Student: The target is the intraflagellar transport protein 81 homolog from Strongyloidea, possibly a single domain of it, and the binder is a nanobody.

Target sequence: MSLDSLNFIIQNLNSPPFNCNTSLIAFDLWSPTTLLQQLSDVISWITQTDNVDVTKETPDETALRLLYYLKILKFNPPTDIDDLEEWRSGLVEGAKRSVYPVLFYIFSNVEILKQRAYLAKYLVKVVPFCF

Starting nanobody: QVQLVESGGGLVQAGGSLRLSCAASRSISSFWLMGWYRQAPGKQRELVADIFSDGSTIYADSVKGRFTIARDNAKNTAYLQMNSLKPEDTAVYYCNADDPESLFGDLWGQGTQVTVSS

Computed backbone of the complex, before any changes:
């Protein structure tokens, strides 16, 4: 990920409502859990849902919740099956390789994603796990 | 296996119009969202327009007022009417559809080229 892309992410994290007051060096030193929590908070913000404490979820619960919303927001994960599985594992671990692209996508598309998430509340009535 | 096939692309002079079609191999009534995306050389794929199952639409700012998306569930087809075309609209246009019951992946067409000359 380029330096310009990282600075863009940080600028947005330092803005309302997150107000993280972080820098390139400080952000690089965030723990995986802190980074995962921040991703969860960004997703809650764009989808207009309540924040969820990731430390009170199992990794499977976190994965299912985040992947559901990323599908609604139409984030494009890797298409190769091995790369996809590695990406999903990194997402739940709070790995930079998985989290940074998602943050960049959301902050790059805020207006569209807010509208999409709003409409999803009325049009997507079926829970993804209803079989 | 659902397939999406785009058609209607081509070469057109600036100020002209084109209508893109996206035919689905099965009923589109289950797709909560269908859309058109475009990708110019050296750029990332970007949203052009969304149409939802209730008829609501979202447009990228760059195309508002010039493009209109529609869906016809009886014909299993989505349309993109493109008016007042500009050279900046030159791209490969992709149809996309999303089924809320699918856990992963949405459906993409192969793309159709639109070229707008000045």
């Amino acid at each position: 990920m380029s330096l310009d892309s990282l600075n863009f992410i940080i600028q947005n994290l330092n803005s309302p409502p997150f107000n993280c007051n972080t820098s390139l060096i400080a952000f690089d030193l965030w723990s995986p859990t802190t980074l995962l929590q921040q991703l969860s908070d960004v997703i809650s913000w764009i989808t207009q849902t309540d924040n969820v404490d990731v430390t009170k979820e199992t990794p499977d619960e976190t994965a299912l919740r985040l992947l559901y919303y990323l599908k609604i927001l139409k984030f494009n994960p890797p298409t190769d099956i091995d790369d996809l599985e590695e990406w999903r594992s990194g997402l739940v671990e709070g790995a930079k390789r998985s989290v940074y692209p998602v943050l960049f996508y959301i902050f790059s598309n805020v207006e569209i994603l807010k509208q999409r998430a709003y409409l999803a509340k009325y049009l997507v009535k079926v829970v993804p796990f209803c079989f | 296996q659902v397939q999406l096939v785009e058609s209607g692309g081509g070469l057109v002079q600036a100020g002209g119009s084109l209508r893109l079609s996206c035919a689905a191999s099965r009923s589109i009534s289950s797709f909560w969202l269908m859309g058109w995306y475009r990708q110019a050389p050296g750029k990332q794929r970007e949203l052009v327009a969304d149409i939802f199952s209730d008829g609501s639409t979202i447009y990228a700012d760059s195309v508002k007022g010039r493009f209109t998306i529609a869906r016809d569930n009886a014909k299993n087809t989505a349309y993109l009417q493109m008016n007042s075309l500009k050279p900046e609209d030159t791209a490969v246009y992709y149809c996309n559809a999303d089924d809320p019951e699918s856990l992963f992946g949405d459906l993409w067409g192969q793309g159709t080229q639109v070229t707008v000359s000045s």

What is the site like?

Tutor: It spans helices and loops, with positive K71, K74 and R116 alongside hydrophobic I72, L119, A120, L123 and V124. Numbering is sequential along each chain, not an antibody scheme. Every structure and binding effect here is computed, a prediction of the interface rather than a measurement. Each round mutates the reference, the best nanobody so far.

Student: What do F52->W and I58->F do in CDR2?

Tutor: They are predicted to destabilize the complex greatly. In the reference, F52 lies against target R116, L119 and L123, and I58 against Q115. The variant has no reliable placement. Both side chains grow, so crowding is plausible, but this round cannot separate them.

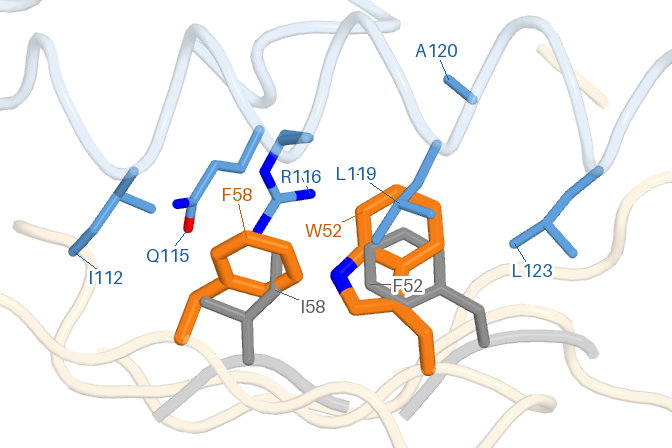
F52->W and I58->F near target Q115, R116, L119 and L123, with old side chains gray, new ones orange and target residues blue. Dashes in these pictures mark polar contacts in a single prediction; the text goes by what most predictions agree on, which may be fewer bonds.

Student: And D99->Y with E101->I, in CDR3?

Tutor: The pair is predicted to destabilize the complex. D99 hydrogen-bonds to target K71 through its backbone, while E101 only grazes V126. The new arrangement is uncertain, though removing two negative charges may suit this positive site poorly.

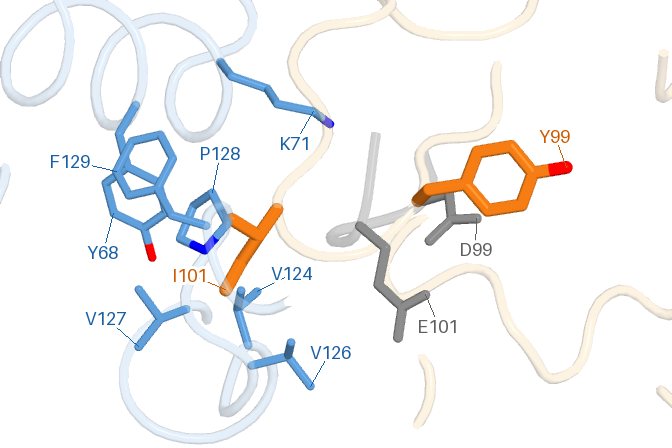
D99->Y and E101->I, laid onto the reference pose, near target K71 and V126.

Student: What about F52->Y, S53->T and D106->K?

Tutor: A large destabilization is predicted, with no dependable pose. Position 52 gains a hydroxyl near target leucines, and S53, which brushes L123, gains a methyl. CDR3's D106 forms a salt bridge with target K74, so lysine there could turn attraction into repulsion. Their separate effects are unknown.

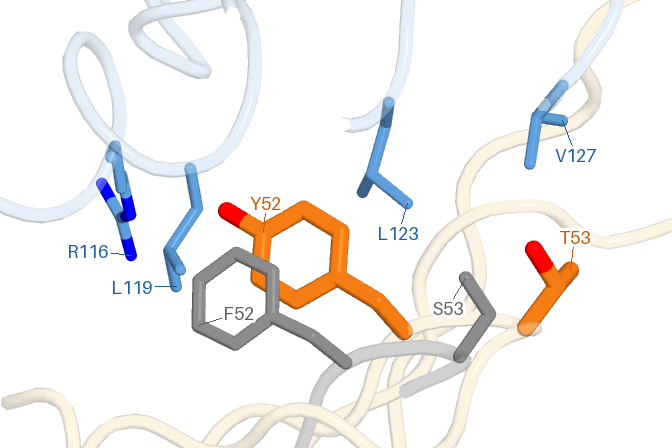
F52->Y and S53->T near target R116, L119 and L123.

Student: How does F52->L fare alone?

Tutor: It is predicted to destabilize the complex. Leucine keeps target L119 and L123 but loses R116, perhaps because it has less reach than the ring. CDR3 also changes: F104 gains target P77 and W87, while L103 loses P128.

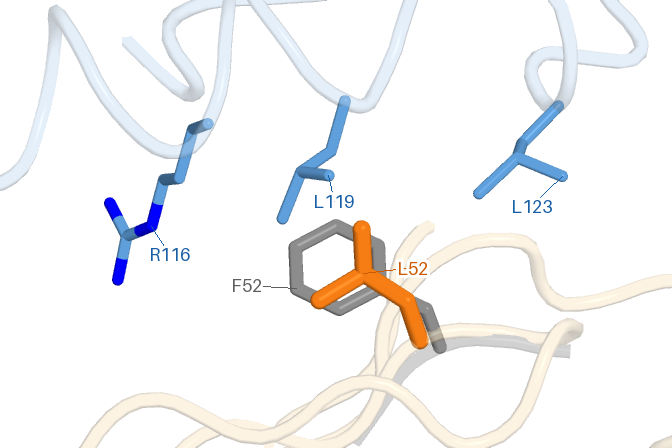
F52->L beside target R116, L119 and L123.

Student: And F52->W alone?

Tutor: That is predicted to destabilize the complex severely, so the first round's loss does not require I58->F. Tryptophan's contacts are unclear, but its double ring may be too bulky for the space F52 fills against target R116, L119 and L123.

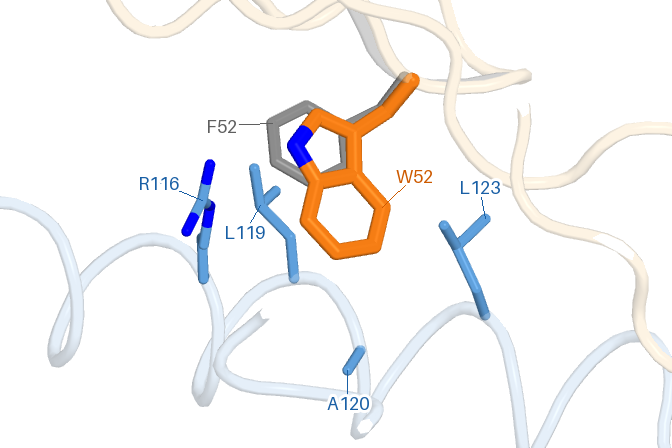
F52->W beside target R116, L119, A120 and L123.

Student: Suppose F52->L comes with S53->A?

Tutor: Predicted stability falls sharply, further than with leucine alone, and the binder's position becomes uncertain. That implicates losing the serine hydroxyl, at least beside L52. The marginal contact of S53 with target L123 does not explain it.

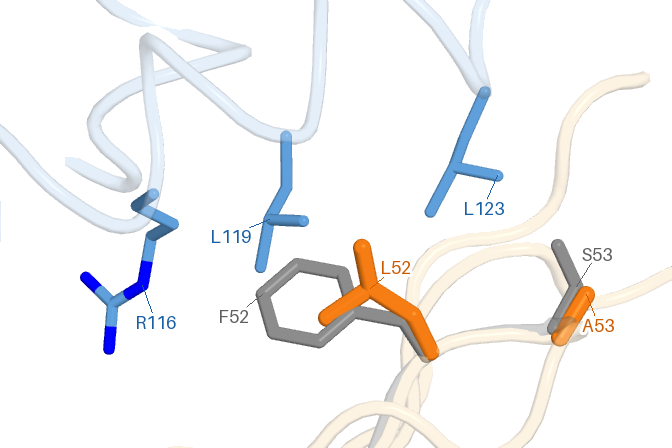
F52->L and S53->A, laid onto the reference pose, near target R116, L119 and L123.

Student: What happens with L33->I in CDR1 and D54->S in CDR2?

Tutor: Together they are predicted to destabilize the complex heavily. L33 rests on target K74, and D54 on L123. One mutation moves a branch toward the backbone, and the other shortens a side chain and removes its charge. Without a trustworthy pose, neither can be singled out.

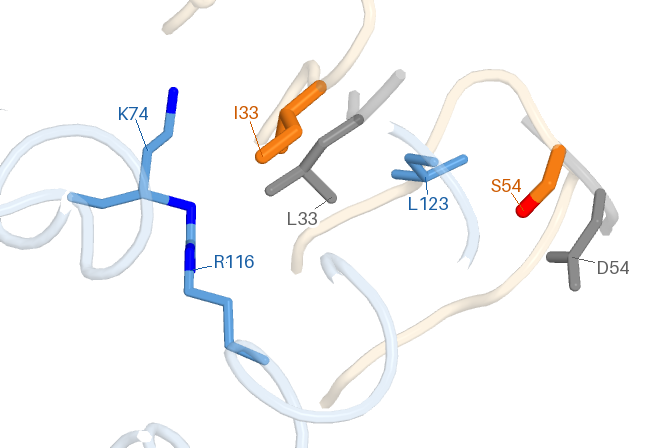
L33->I and D54->S near target K74, R116 and L123.

Student: What does F52->N do?

Tutor: The prediction is a much less stable complex, with no settled geometry. Asparagine is small and polar, probably a poor replacement for the ring that covers target L119, L123 and part of R116.

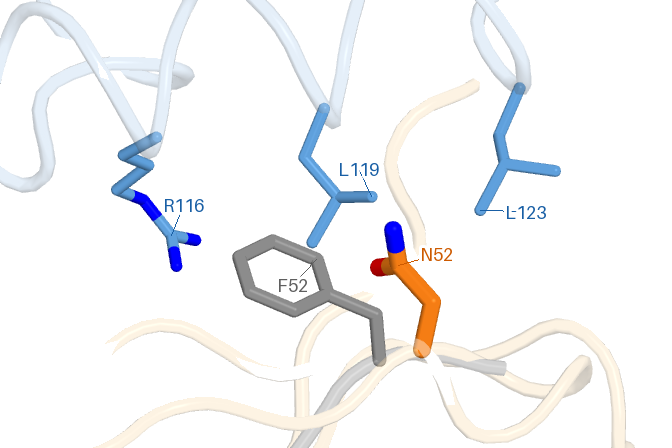
F52->N beside target R116, L119 and L123.

Student: And W32->I, in CDR1?

Tutor: It is predicted to destabilize the complex markedly. W32 spans target I72, A120 and V124. The variant cannot be placed reliably, but isoleucine is still hydrophobic, which suggests that tryptophan's breadth or shape matters.

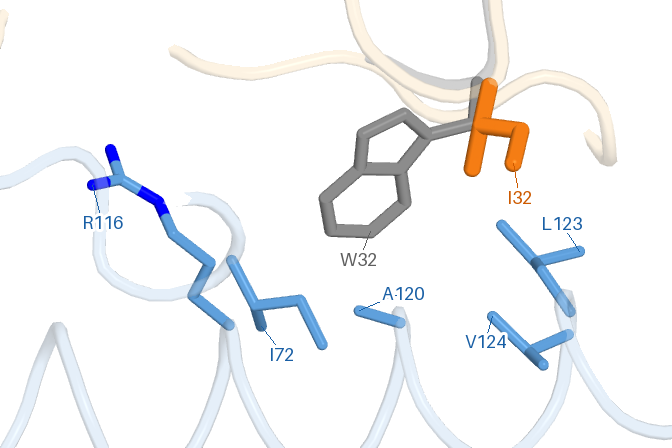
W32->I near target I72, A120 and V124.

Student: How about P100->E in CDR3?

Tutor: This mutation is predicted to stabilize the complex, and it becomes the reference. Proline lies against target V124. Glutamate instead packs against K125, forms a salt bridge with it, and makes backbone-to-backbone hydrogen bonds with K125 and V126. Replacing proline supplies a backbone NH and more flexibility, which may help alongside the charge. Elsewhere, D98 gains a salt bridge to target K74, and L103 reaches Y68 and V126.

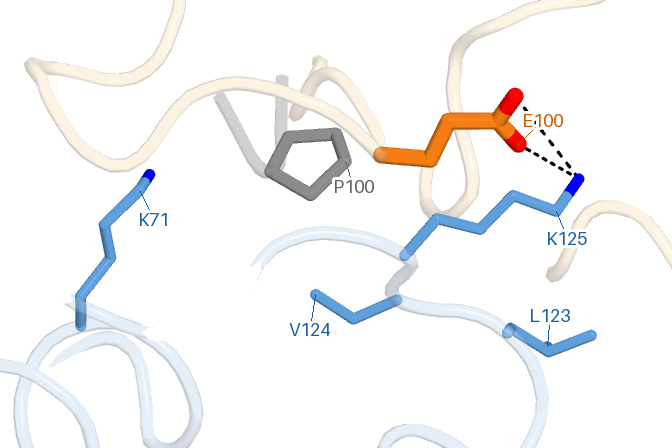
P100->E near target V124 and K125.

Student: What comes of L33->I, D50->E and D106->Q?

Tutor: The trio is predicted to stabilize the complex, and all three carry forward. I33 touches target R116 as well as K74. In CDR2, D50 pairs only with R116, whereas the longer E50 forms salt bridges with both. Q106 trades the K74 salt bridge for a hydrogen bond to target N76.

Framework Y37 gains a hydrogen bond to target K74, W32 exchanges L123 for R116, and S56 packs against L119. D98 loses its bridge to K74, and E100 its backbone bond to K125. E50 may take over as K74's charge partner, but no mutation earns the credit alone.

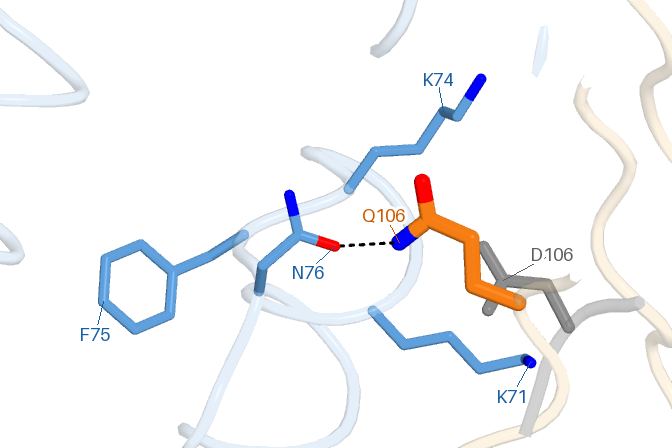
D106->Q near target K74 and N76.

Student: What is the effect of L103->Y in CDR3?

Tutor: Predicted stability is essentially unchanged, so the reference stays. Leucine here contacts target L67, K71, F129 and F131. Tyrosine keeps only F131, and neighboring F104 loses P77. The contacts do not explain why this costs so little.

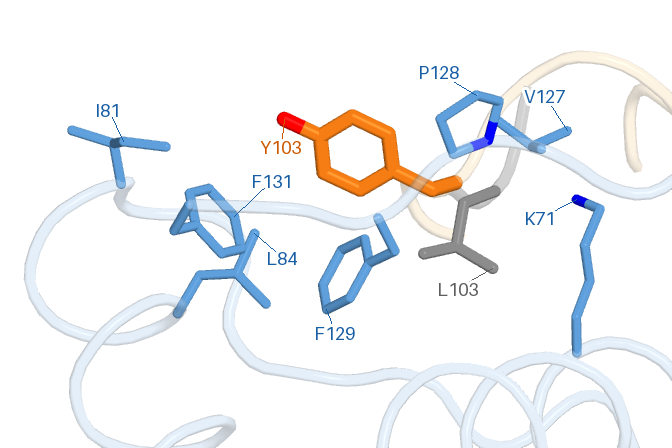
L103->Y near target K71, F129 and F131.

Student: And F52->E with T57->I?

Tutor: They are predicted to destabilize the complex substantially, leaving its arrangement unresolved. F52 now lies against target R116, L119, A120 and L123, while CDR2's T57 just skims L119. Burying a charge among those hydrophobic residues could be costly even with arginine nearby, though T57->I may contribute.

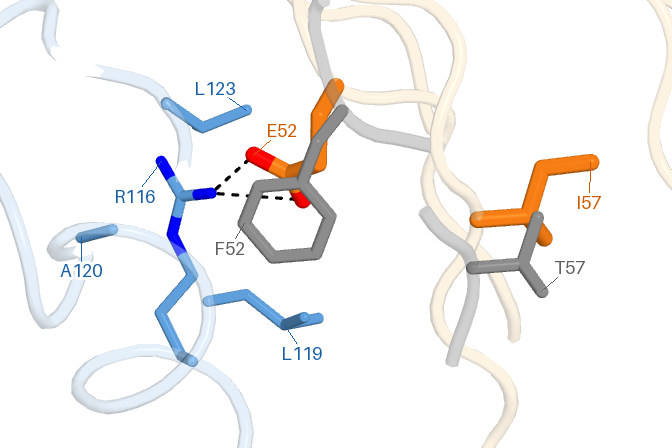
F52->E and T57->I near target R116, L119, A120 and L123.

Student: What about S53->T by itself?

Tutor: It is predicted to leave stability about the same and is not kept. Threonine retains the hydroxyl and, like serine, hardly meets target L123. Elsewhere, L103 loses contact with target K71.

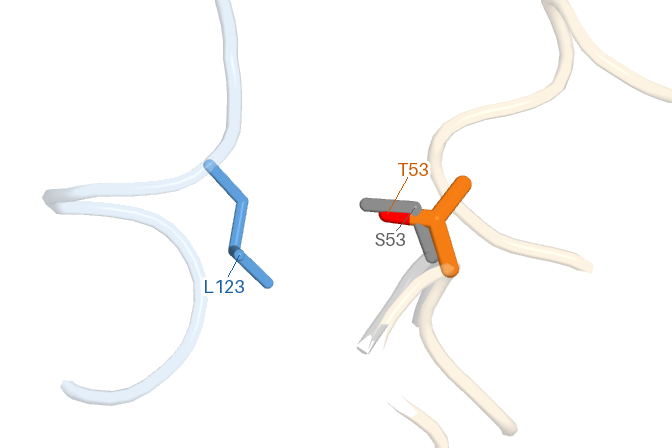
S53->T beside target L123.

Student: How do T57->W and D98->W fare?

Tutor: A far less stable complex is predicted, without a credible pose. T57 has only a glancing contact with target L119, but CDR3's D98 forms a salt bridge with K71. Losing that pairing, accommodating two large rings, or both could be responsible.

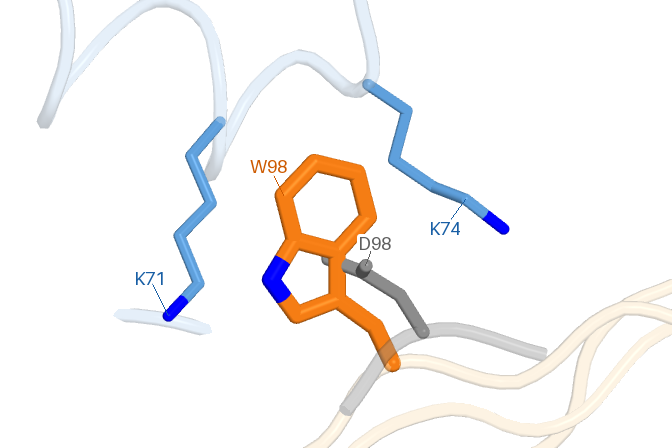
D98->W near target K71 and K74.

Student: And F52->G with Q106->D?

Tutor: This pair is predicted to destabilize the complex strongly, and the new contacts are unknown. Glycine removes the side chain covering target R116, L119, A120 and L123, while aspartate replaces the glutamine bonded to N76. I suspect glycine more, since earlier references accommodate D106, but neither is isolated.

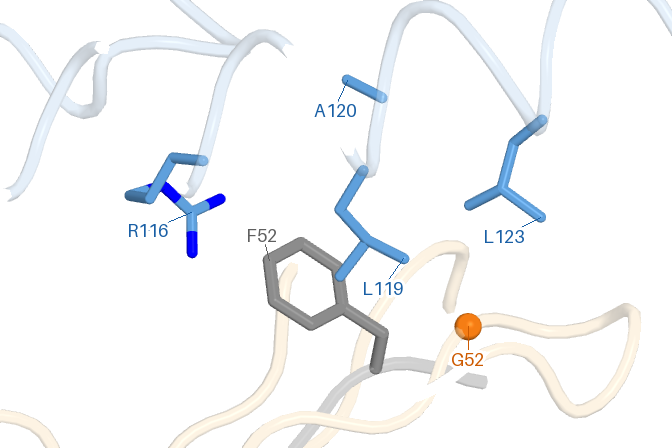
F52->G beside target R116, L119, A120 and L123.

Student: What do S56->K, I58->A and N96->Y do?

Tutor: They bring a large predicted destabilization and no reliable placement. S56 touches target L119, I58 covers Q115, R116 and L119, and CDR3's N96 hydrogen-bonds to K74. Adding positive charge, trimming a hydrophobic side chain and replacing a small amide with a ring could each hurt.

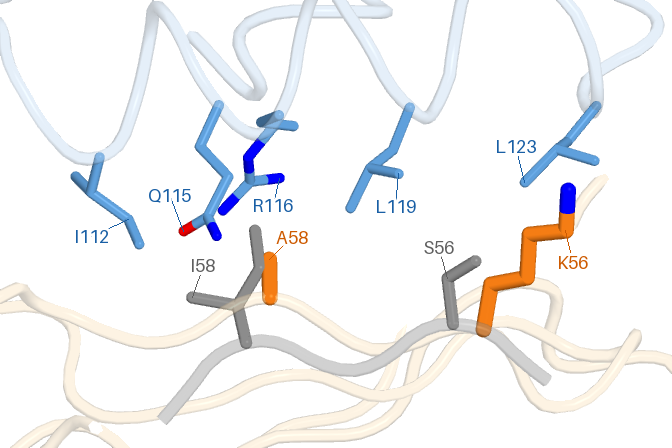
S56->K and I58->A near target Q115, R116 and L119.

Student: What about F52->L with S102->K in CDR3?

Tutor: The combination is predicted to stabilize the complex and becomes the reference. L52 keeps target L119, A120 and L123 but gives up R116. K102 retains serine's backbone hydrogen bond to target K71. Q106 now packs against K74 and bonds to its backbone, while L103 loses K71.

Leucine alone is unfavorable in the starting design, so either K102 or the intervening mutations may change its effect. Perhaps R116 needs position 52 less now that W32, I33 and I58 also contact it. The contacts show no clear benefit from the lysine side chain.

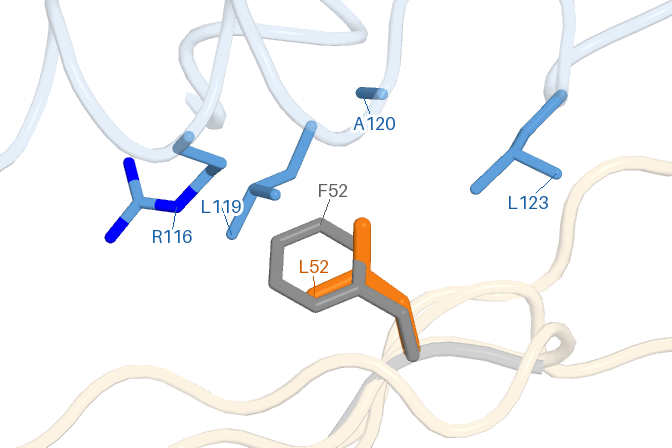
F52->L beside target R116, L119, A120 and L123.

Student: Which design is best overall?

Tutor: That one, carrying L33->I, D50->E, F52->L, P100->E, S102->K and D106->Q. It is predicted to form a far more stable complex than the start, with a confidently modelled interface.

Final nanobody: QVQLVESGGGLVQAGGSLRLSCAASRSISSFWIMGWYRQAPGKQRELVAEILSDGSTIYADSVKGRFTIARDNAKNTAYLQMNSLKPEDTAVYYCNADDEEKLFGQLWGQGTQVTVSS

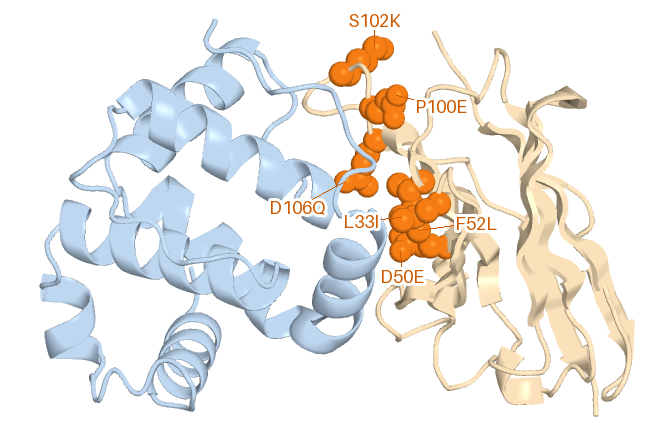
The whole final complex, with the target pale blue, the binder pale orange and side chains that differ from the start as orange spheres.

Student: So what does this target want from a binder?

Tutor: The predictions favor acidic and polar partners for its positive residues. Binder E50 bridges target K74 and R116, and D98 pairs with K71. Binder Y37, N96 and Q106 hydrogen-bond to K74, while the backbone at 99 and 102 engages K71. Glutamate is favored over proline at 100, although its K125 contacts are not among those defining the final interface.

They also favor well-fitted hydrophobic cover: broad W32 over target I72, A120 and V124, and leucine or phenylalanine at 52, depending on the surrounding sequence, over L119 and L123. Binder I33 and I58 flank target R116, framework L47 meets I112, L103 meets L67 and P128, and F104 rests on P77, L84 and W87.

The clearest things to avoid are isoleucine at 32 and tryptophan or asparagine at 52. Tyrosine, glutamate or glycine at 52, alanine at 53 or 58, and bulky rings at 96, 98 or 99 also look unfavorable in the predictions, though that evidence comes only from combined mutations.